The target is the addiction module toxin RelE from an unclassified Chloroflexota bacterium.

Target sequence: MSYNIKISRKAEKEIAHLPSKIRRQVVEKILSLENNPYSQDIKQLKGEKDAYRVDSGEYRILFYLDNQVKEVTIFRVKHRRDVYRNL

Starting binder: SSVLEKVLKILEKFAAEAKKMLEENDDEDDEENRALLEKKAPKVKKKVEKMLKGSSDPKAQKILTRIKRYKSKGNLPYWLFLVALKDMIEEEQ

In silico complex, binder last:
């Protein structure tokens, strides 16, 4: 059963400005969440029940997961070095 | 030039437009610009798909297969899919 992927406005801009090879890899990782997020190497964010991350190389893809409606909402895509600065 | 070079030029133009229209520092216009990109993207997708259908190049057919599997709901927005498609073609060139 597939999940619907939604992307926040902030994440869209972050993805649009990634270098080409990195953006391709990030987009492929995001699409892989459509099939089953739990089959990927996802990690729950500390202190957040519904927030998760998955890595694509040095970049982290942060998302909310709503199993009731089978929806993944990507809300940030950041270099792992930068995640702690703005979260 | 080959069909893939022509398709790449079309997608490069679209990707450059998307990057310019979605600049991080201009939130006031973002929703209008995103809506314009999303309105334009299906037309660009159809044009690229038509060009690829006419080619016997195995790489063109691989790309066409990926385009045909794309679903607008439950996948990326159209504009972002096209940008990712440009990245894929660029890597194979």

Every structure and every shift in binding described here is computed, not measured.

Does Glu24→Gln + Glu31→Asp + Asp87→Tyr compromise predicted binding relative to the parent, the best design so far? In the binder, loop residue Glu24 grazes target Lys13 and His17, and Glu31 in helix 2 forms a salt bridge with target Arg9. Asp87 in helix 4 hydrogen-bonds to target Ser20 and pairs with target Arg23.

Prediction: Yes, severely. The variant has no reliable docked position, and the starting design remains the parent. Removing two acids and shortening a third probably suits this basic surface poorly, though no single substitution can be blamed.

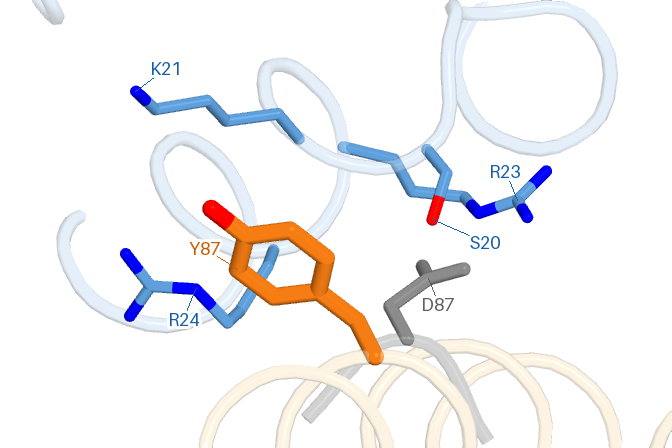
Asp87→Tyr, with the variant laid onto the parent's pose, near target Ser20, Lys21, Arg23 and Arg24 (old side chain gray, new one orange, target residues blue). These views use one predicted model apiece and draw its polar contacts as dashes; a bond that most other predictions lack is treated as absent in the text.

Is Asn25→His + Asp27→Gln + Leu80→Phe likely to gain or lose affinity? In the binder's loop, Asn25 brushes target Lys13 and Asp27 has no lasting contact. Leu80 in helix 4 rests against target Ile15.

Prediction: Likely to lose a great deal. No dependable complex emerges, and the variant is dropped. Phenylalanine may be too bulky beside target Ile15, but the loop substitutions could also be responsible.

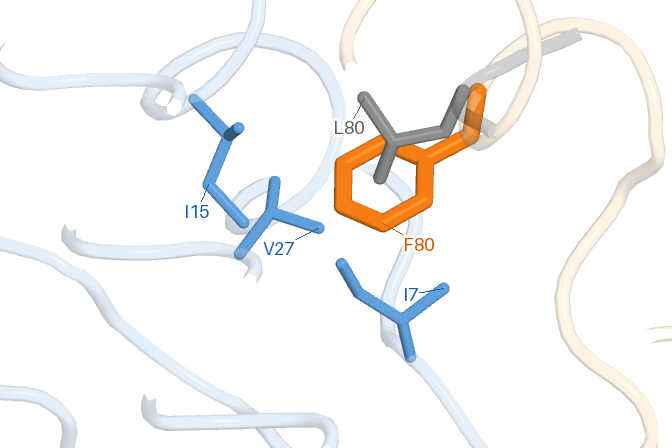
Leu80→Phe with target Ile7, Ile15 and Val27.

Does Asp87→Glu improve predicted binding? Binder Asp87 engages both the hydroxyl of target Ser20 and the positive charge of target Arg23.

Prediction: No, it makes binding far worse, leaving the binder's placement uncertain, so Asp87 stays. Since the charge is unchanged, reach probably matters: an extra methylene could push the carboxylate past the spot where it serves both partners.

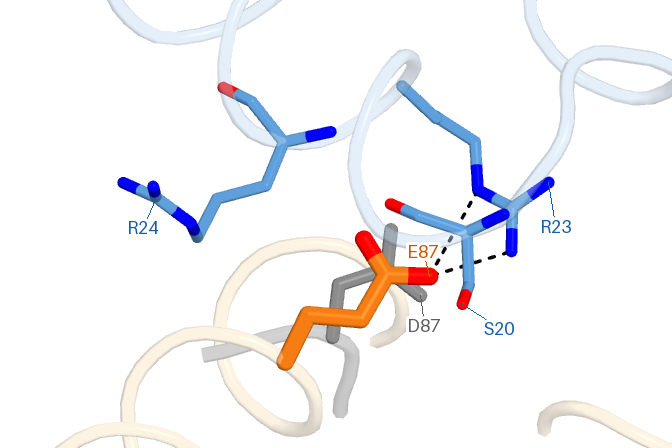
Asp87→Glu with target Ser20, Arg23 and Arg24.

Does Ala84→Val leave predicted affinity intact? Binder Ala84, in helix 4, lies against target Val27.

Prediction: No, affinity actually rises sharply, and this variant becomes the parent. Val84 meets the same target residue, and its branched side chain probably fills the nonpolar space better. Elsewhere, binder Lys19 gains a backbone hydrogen bond with target His17 and binder Leu22 reaches target Ala16, although binder Arg66 now sits near the like-charged target Arg24.

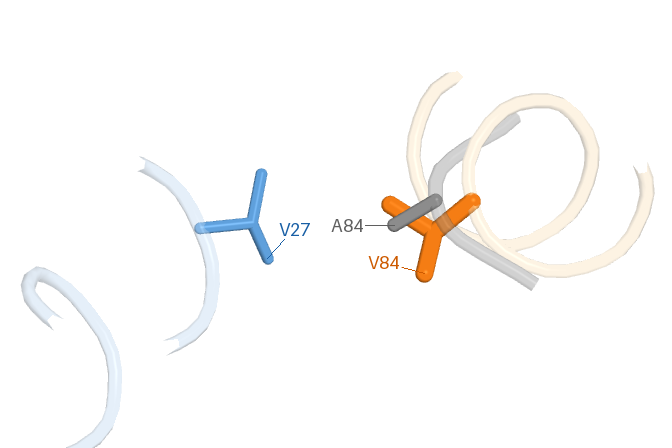
Ala84→Val with target Val27.

Does Trp79→Lys raise, lower or preserve predicted binding? The ring of binder Trp79, in helix 4, covers target Glu12 and Ala16.

Prediction: It lowers it greatly, and Trp79 stays. No convincing docking arrangement is found. Lysine could in principle pair with target Glu12, but a thin, charged chain is probably a poor cover for target Ala16.

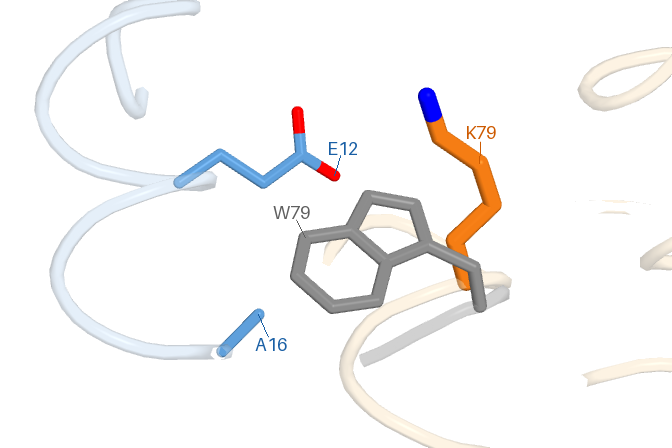
Trp79→Lys with target Glu12 and Ala16.

Does Leu22→Val + Pro77→Met + Met88→Glu weaken predicted binding relative to the parent? In the binder's loops, Leu22 touches target Lys13 and Ala16, while Pro77 only skims target Ile7 and Glu12. Met88 in helix 4 leans on target Arg24.

Prediction: Yes, by a wide margin, so none is kept. Met77 reaches target Ile7, Ile30 and Leu31, but Val22 loses target Ala16, Glu88 lies near the like-charged target Glu28, and binder Lys19 and Asp30 lose their partners. Repulsion and a loosened loop may outweigh the added nonpolar contact.

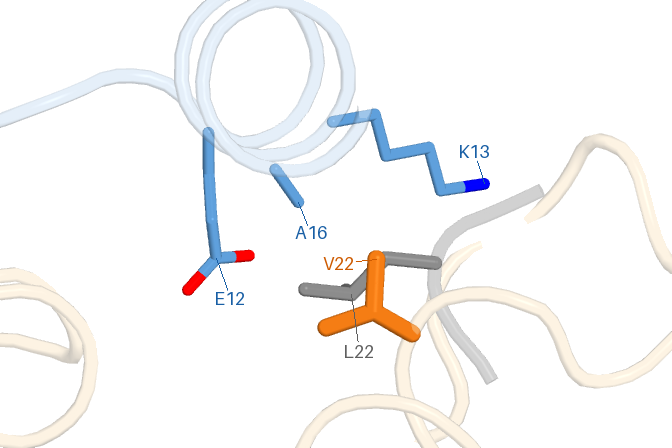
Leu22→Val with target Glu12, Lys13 and Ala16.

Should Trp79→Arg be expected to gain or lose affinity? Binder Trp79 still spans target Glu12 and Ala16.

Prediction: Likely to lose heavily, and the parent stands. Arg79 does form a salt bridge with target Glu12, but it leaves target Ala16, as does binder Leu22, and binder Lys19 parts from target His17. As with lysine, charge seems unable to replace nonpolar coverage here.

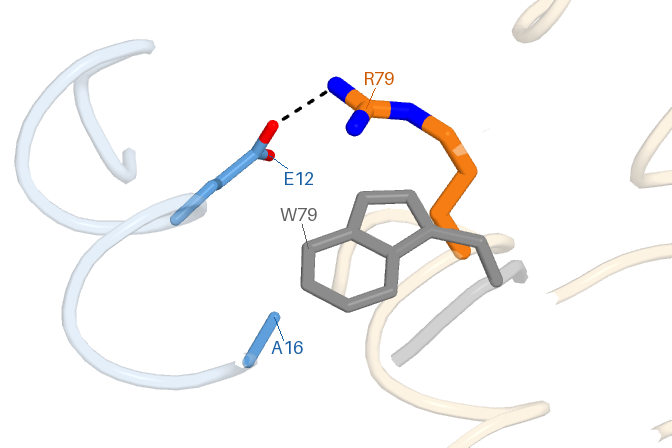
Trp79→Arg with target Glu12 and Ala16.

Does Val83→Leu improve predicted binding? Binder Val83, in helix 4, sits against target Arg23.

Prediction: No, it is roughly neutral, and the parent keeps Val83. Leucine retains target Arg23 and extends to target Ala16, while binder Leu22 loses that same alanine. One contact may simply be traded for another.

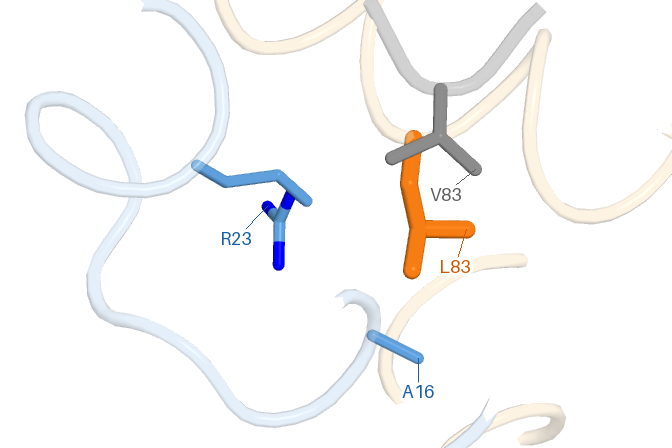
Val83→Leu with target Ala16 and Arg23.

Does Arg34→Trp leave predicted affinity intact? Binder Arg34, in helix 2, forms a salt bridge with target Glu12 but also presses against the positively charged target Arg9.

Prediction: No, affinity increases, giving a new parent. Trp34 lies across target Arg9, Glu12 and Lys13. A neutral ring probably relieves the repulsion and suits the hydrocarbon stems of these side chains, enough to offset the lost salt bridge and a hydrogen bond lost between binder Glu90 and target Ser20.

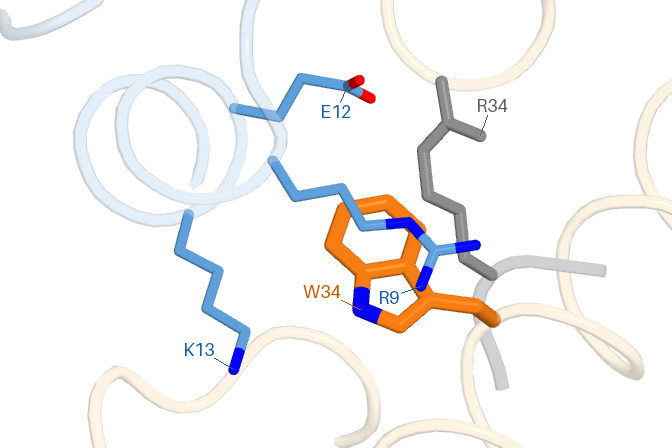
Arg34→Trp with target Arg9, Glu12 and Lys13.

Does Asp30→Trp raise, lower or preserve predicted binding? Binder Asp30, in the loop before helix 2, forms a salt bridge with target Lys13.

Prediction: It lowers it steeply, so Asp30 stays. Trp30 touches the lysine without balancing its charge, and binder Lys19 and Leu22 lose contact with target His17 and Lys13, respectively. Removing an acid here may unsettle the whole loop.

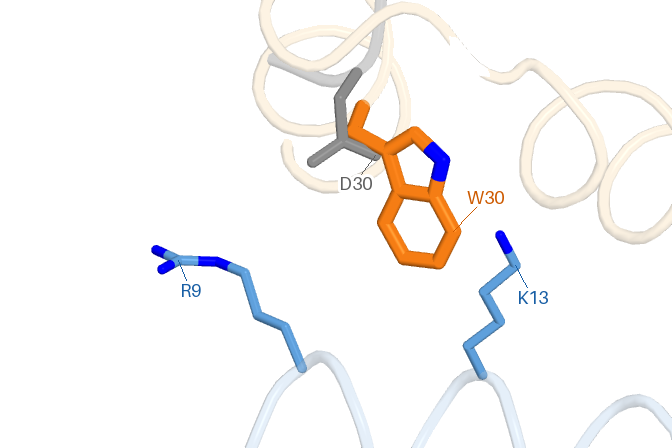
Asp30→Trp with target Arg9 and Lys13.

Does Glu23→Leu + Glu24→Gln + Glu90→Trp compromise predicted binding? In the binder's loop, Glu23 lightly touches target Lys13 and His17, and Glu24 rests on that histidine. Glu90 in helix 4 grazes target Ser20.

Prediction: Yes, it does, and the variant is set aside. Leu23 settles against target Lys13 and His17, but Gln24 and Trp90 find no consistent partner, and binder Asp30 loses its salt bridge. Shedding three acids plausibly weakens attraction to this basic face.

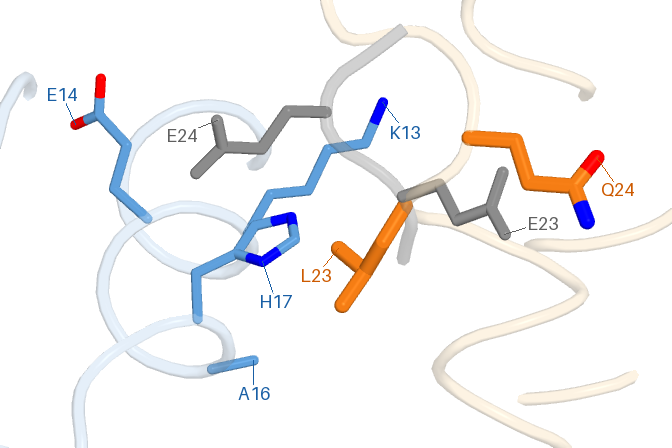
Glu23→Leu + Glu24→Gln with target Lys13, Glu14, Ala16 and His17.

Is Asp26→Gln likely to gain or lose affinity? Binder Asp26 is a loop residue with no persistent target contact.

Prediction: Likely to lose affinity, so Asp26 stays. Gln26 makes no stable contact either, while binder Lys19 loses its hydrogen bond with target His17 and binder Leu76 leaves target Leu31. Local contacts do not explain the result; loop shape or overall charge may.

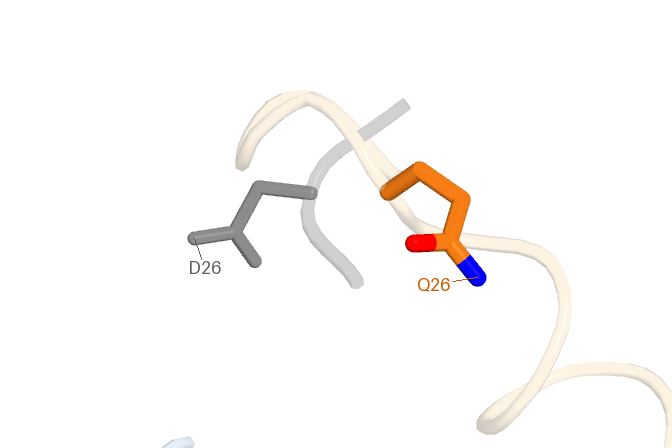
Asp26→Gln, with the parent laid onto the variant's pose and no target residue close enough to draw.

Does Leu22→Gln + Asp30→Ser + Glu31→Gln improve predicted binding? Binder Leu22 contacts target Lys13 and Ala16, while binder Asp30 and Glu31 pair with target Lys13 and Arg9, respectively.

Prediction: No, it makes binding much worse, and the parent is unchanged. Gln22 keeps only the lysine, Ser30 has no regular partner, and Gln31 just brushes the arginine. Losing two salt bridges is a likely cause, though the effect of Gln22 cannot be separated out.

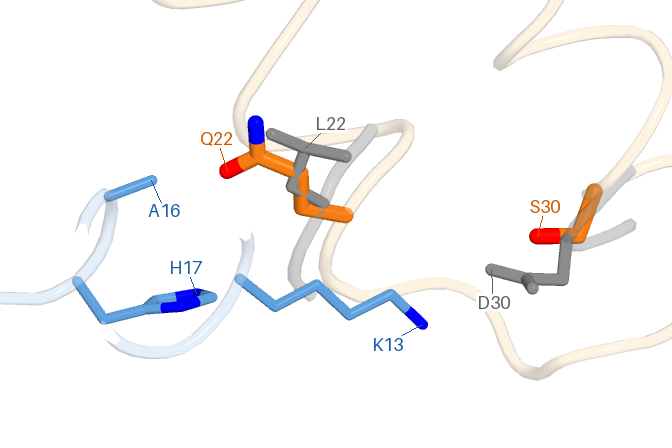
Leu22→Gln + Asp30→Ser with target Lys13, Ala16 and His17.

Does Trp79→Met leave predicted affinity intact? In this parent, binder Trp79 hydrogen-bonds to target Glu12 and fits against target Glu12, Ile15 and Ala16.

Prediction: No, affinity drops, and the variant is not adopted. Met79 touches only target Glu12, and binder Leu22 also slips off target Ala16. Exposing that patch probably costs more than is gained from a new salt bridge between binder Glu38 and target Arg9.

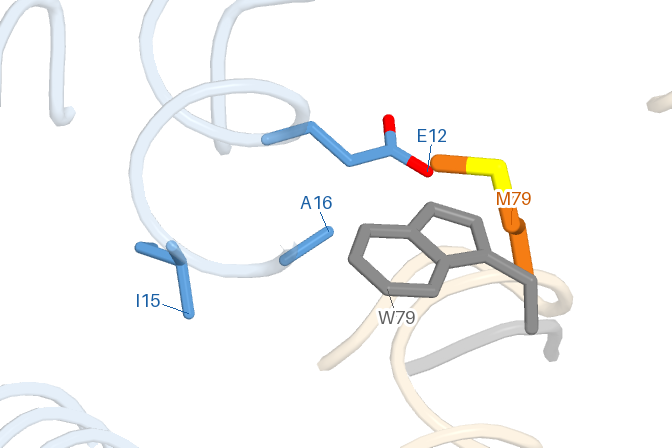
Trp79→Met with target Glu12, Ile15 and Ala16.

Does Glu28→Asp + Trp79→Met + Val83→Leu raise, lower or preserve predicted binding? Binder Glu28, in the loop, has no sustained target contact. Binder Trp79 covers target Glu12, Ile15 and Ala16, and binder Val83 meets target Arg23.

Prediction: It raises it, and all three pass into the new parent. Met79 touches target Glu12, Leu83 spans target Ala16 and Arg23, and Asp28 still has no steady partner. Binder Glu38 gains a salt bridge as binder Asp30 loses one. Met79 alone is unfavorable and Leu83 alone is neutral in an earlier parent, so leucine may be covering the patch that methionine vacates. Asp28 is never tested alone and may also contribute.

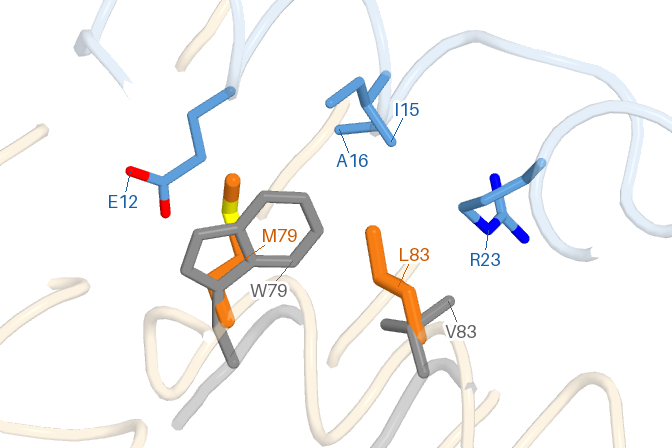
Trp79→Met + Val83→Leu with target Glu12, Ile15, Ala16 and Arg23.

Does Leu22→Thr + Asn75→Tyr + Lys86→Trp weaken predicted binding relative to the parent? Binder Leu22 touches target Lys13 and makes a backbone hydrogen bond with target His17. Binder Asn75, in the loop before helix 4, hydrogen-bonds to target Glu34 and the backbone of target Ile5. Binder Lys86, in helix 4, sits near the like-charged target Arg23.

Prediction: Yes, it weakens it, and none is retained. Thr22 rests on target His17, Tyr75 hydrogen-bonds to target Asn4 while touching target Ile5 and Glu34, and Trp86 scarcely reaches target Arg23. Losing the original hydrogen bonds, along with contacts from binder Met79 and Met88, may outweigh the relief of repulsion.

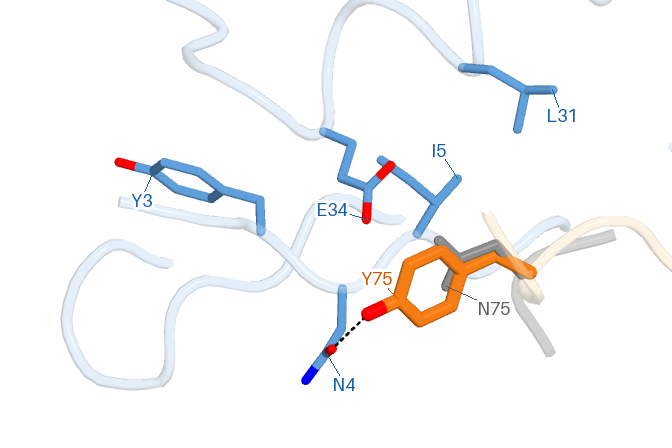
Asn75→Tyr with target Tyr3, Asn4, Ile5, Leu31 and Glu34.

Should Glu91→Tyr be expected to gain or lose affinity? Binder Glu91, near the end of helix 4, forms a salt bridge with target Arg24.

Prediction: Likely neither; affinity probably holds, and the parent keeps Glu91. Tyr91 lies against the same arginine, which binder Met88 no longer touches. Aromatic contact may roughly compensate for the lost charge pair.

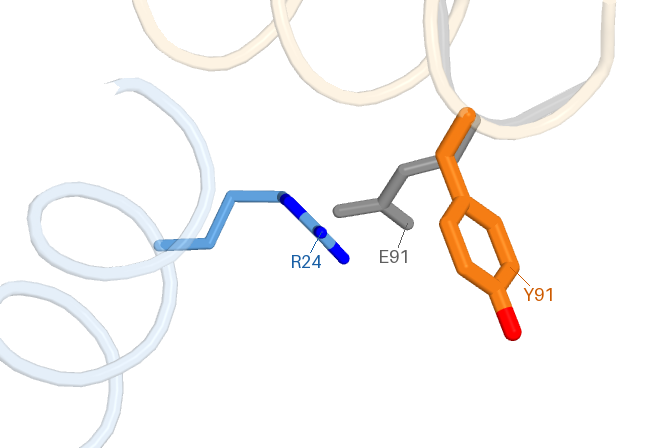
Glu91→Tyr with target Arg24.

The best design overall carries Glu28→Asp + Arg34→Trp + Trp79→Met + Val83→Leu + Ala84→Val. Its modelled interface is confident, and it is predicted to bind far better than the starting design.

Final binder: SSVLEKVLKILEKFAAEAKKMLEENDDDDDEENWALLEKKAPKVKKKVEKMLKGSSDPKAQKILTRIKRYKSKGNLPYMLFLLVLKDMIEEEQ

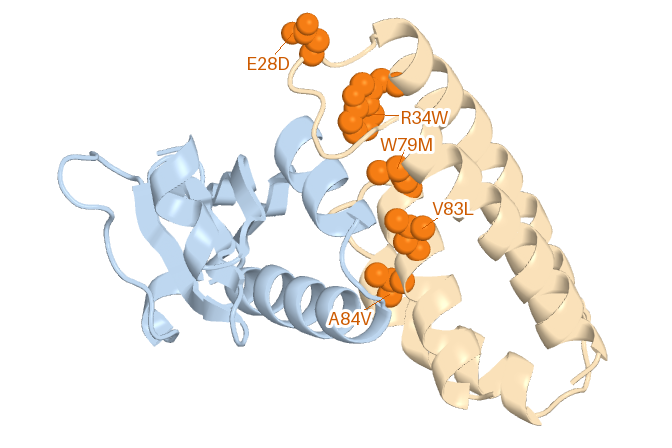
The whole final complex, with the target pale blue, the binder pale orange and side chains that differ from the start as orange spheres.

For this target, the predictions favor a nonpolar stripe along binder helix 4: Leu80 against target Ile7 and Ile15, Val84 against target Val27, and cover for target Ala16 from Trp79 or from Leu83 alongside Met79. They also favor tryptophan at binder position 34, over target Arg9 and Glu12.

Around this core, the predictions favor acids facing the target's basic residues: the short Asp87 at target Ser20 and Arg23, Glu31 and Glu38 at target Arg9, and an acidic loop beside target Lys13. Binder Asn75 supplies hydrogen bonds at the edge, while position 91 accepts glutamate or tyrosine. The changes to avoid are a positive charge at binder position 79, a longer side chain at 87, and removal of the loop's acids, even one that seems to touch nothing.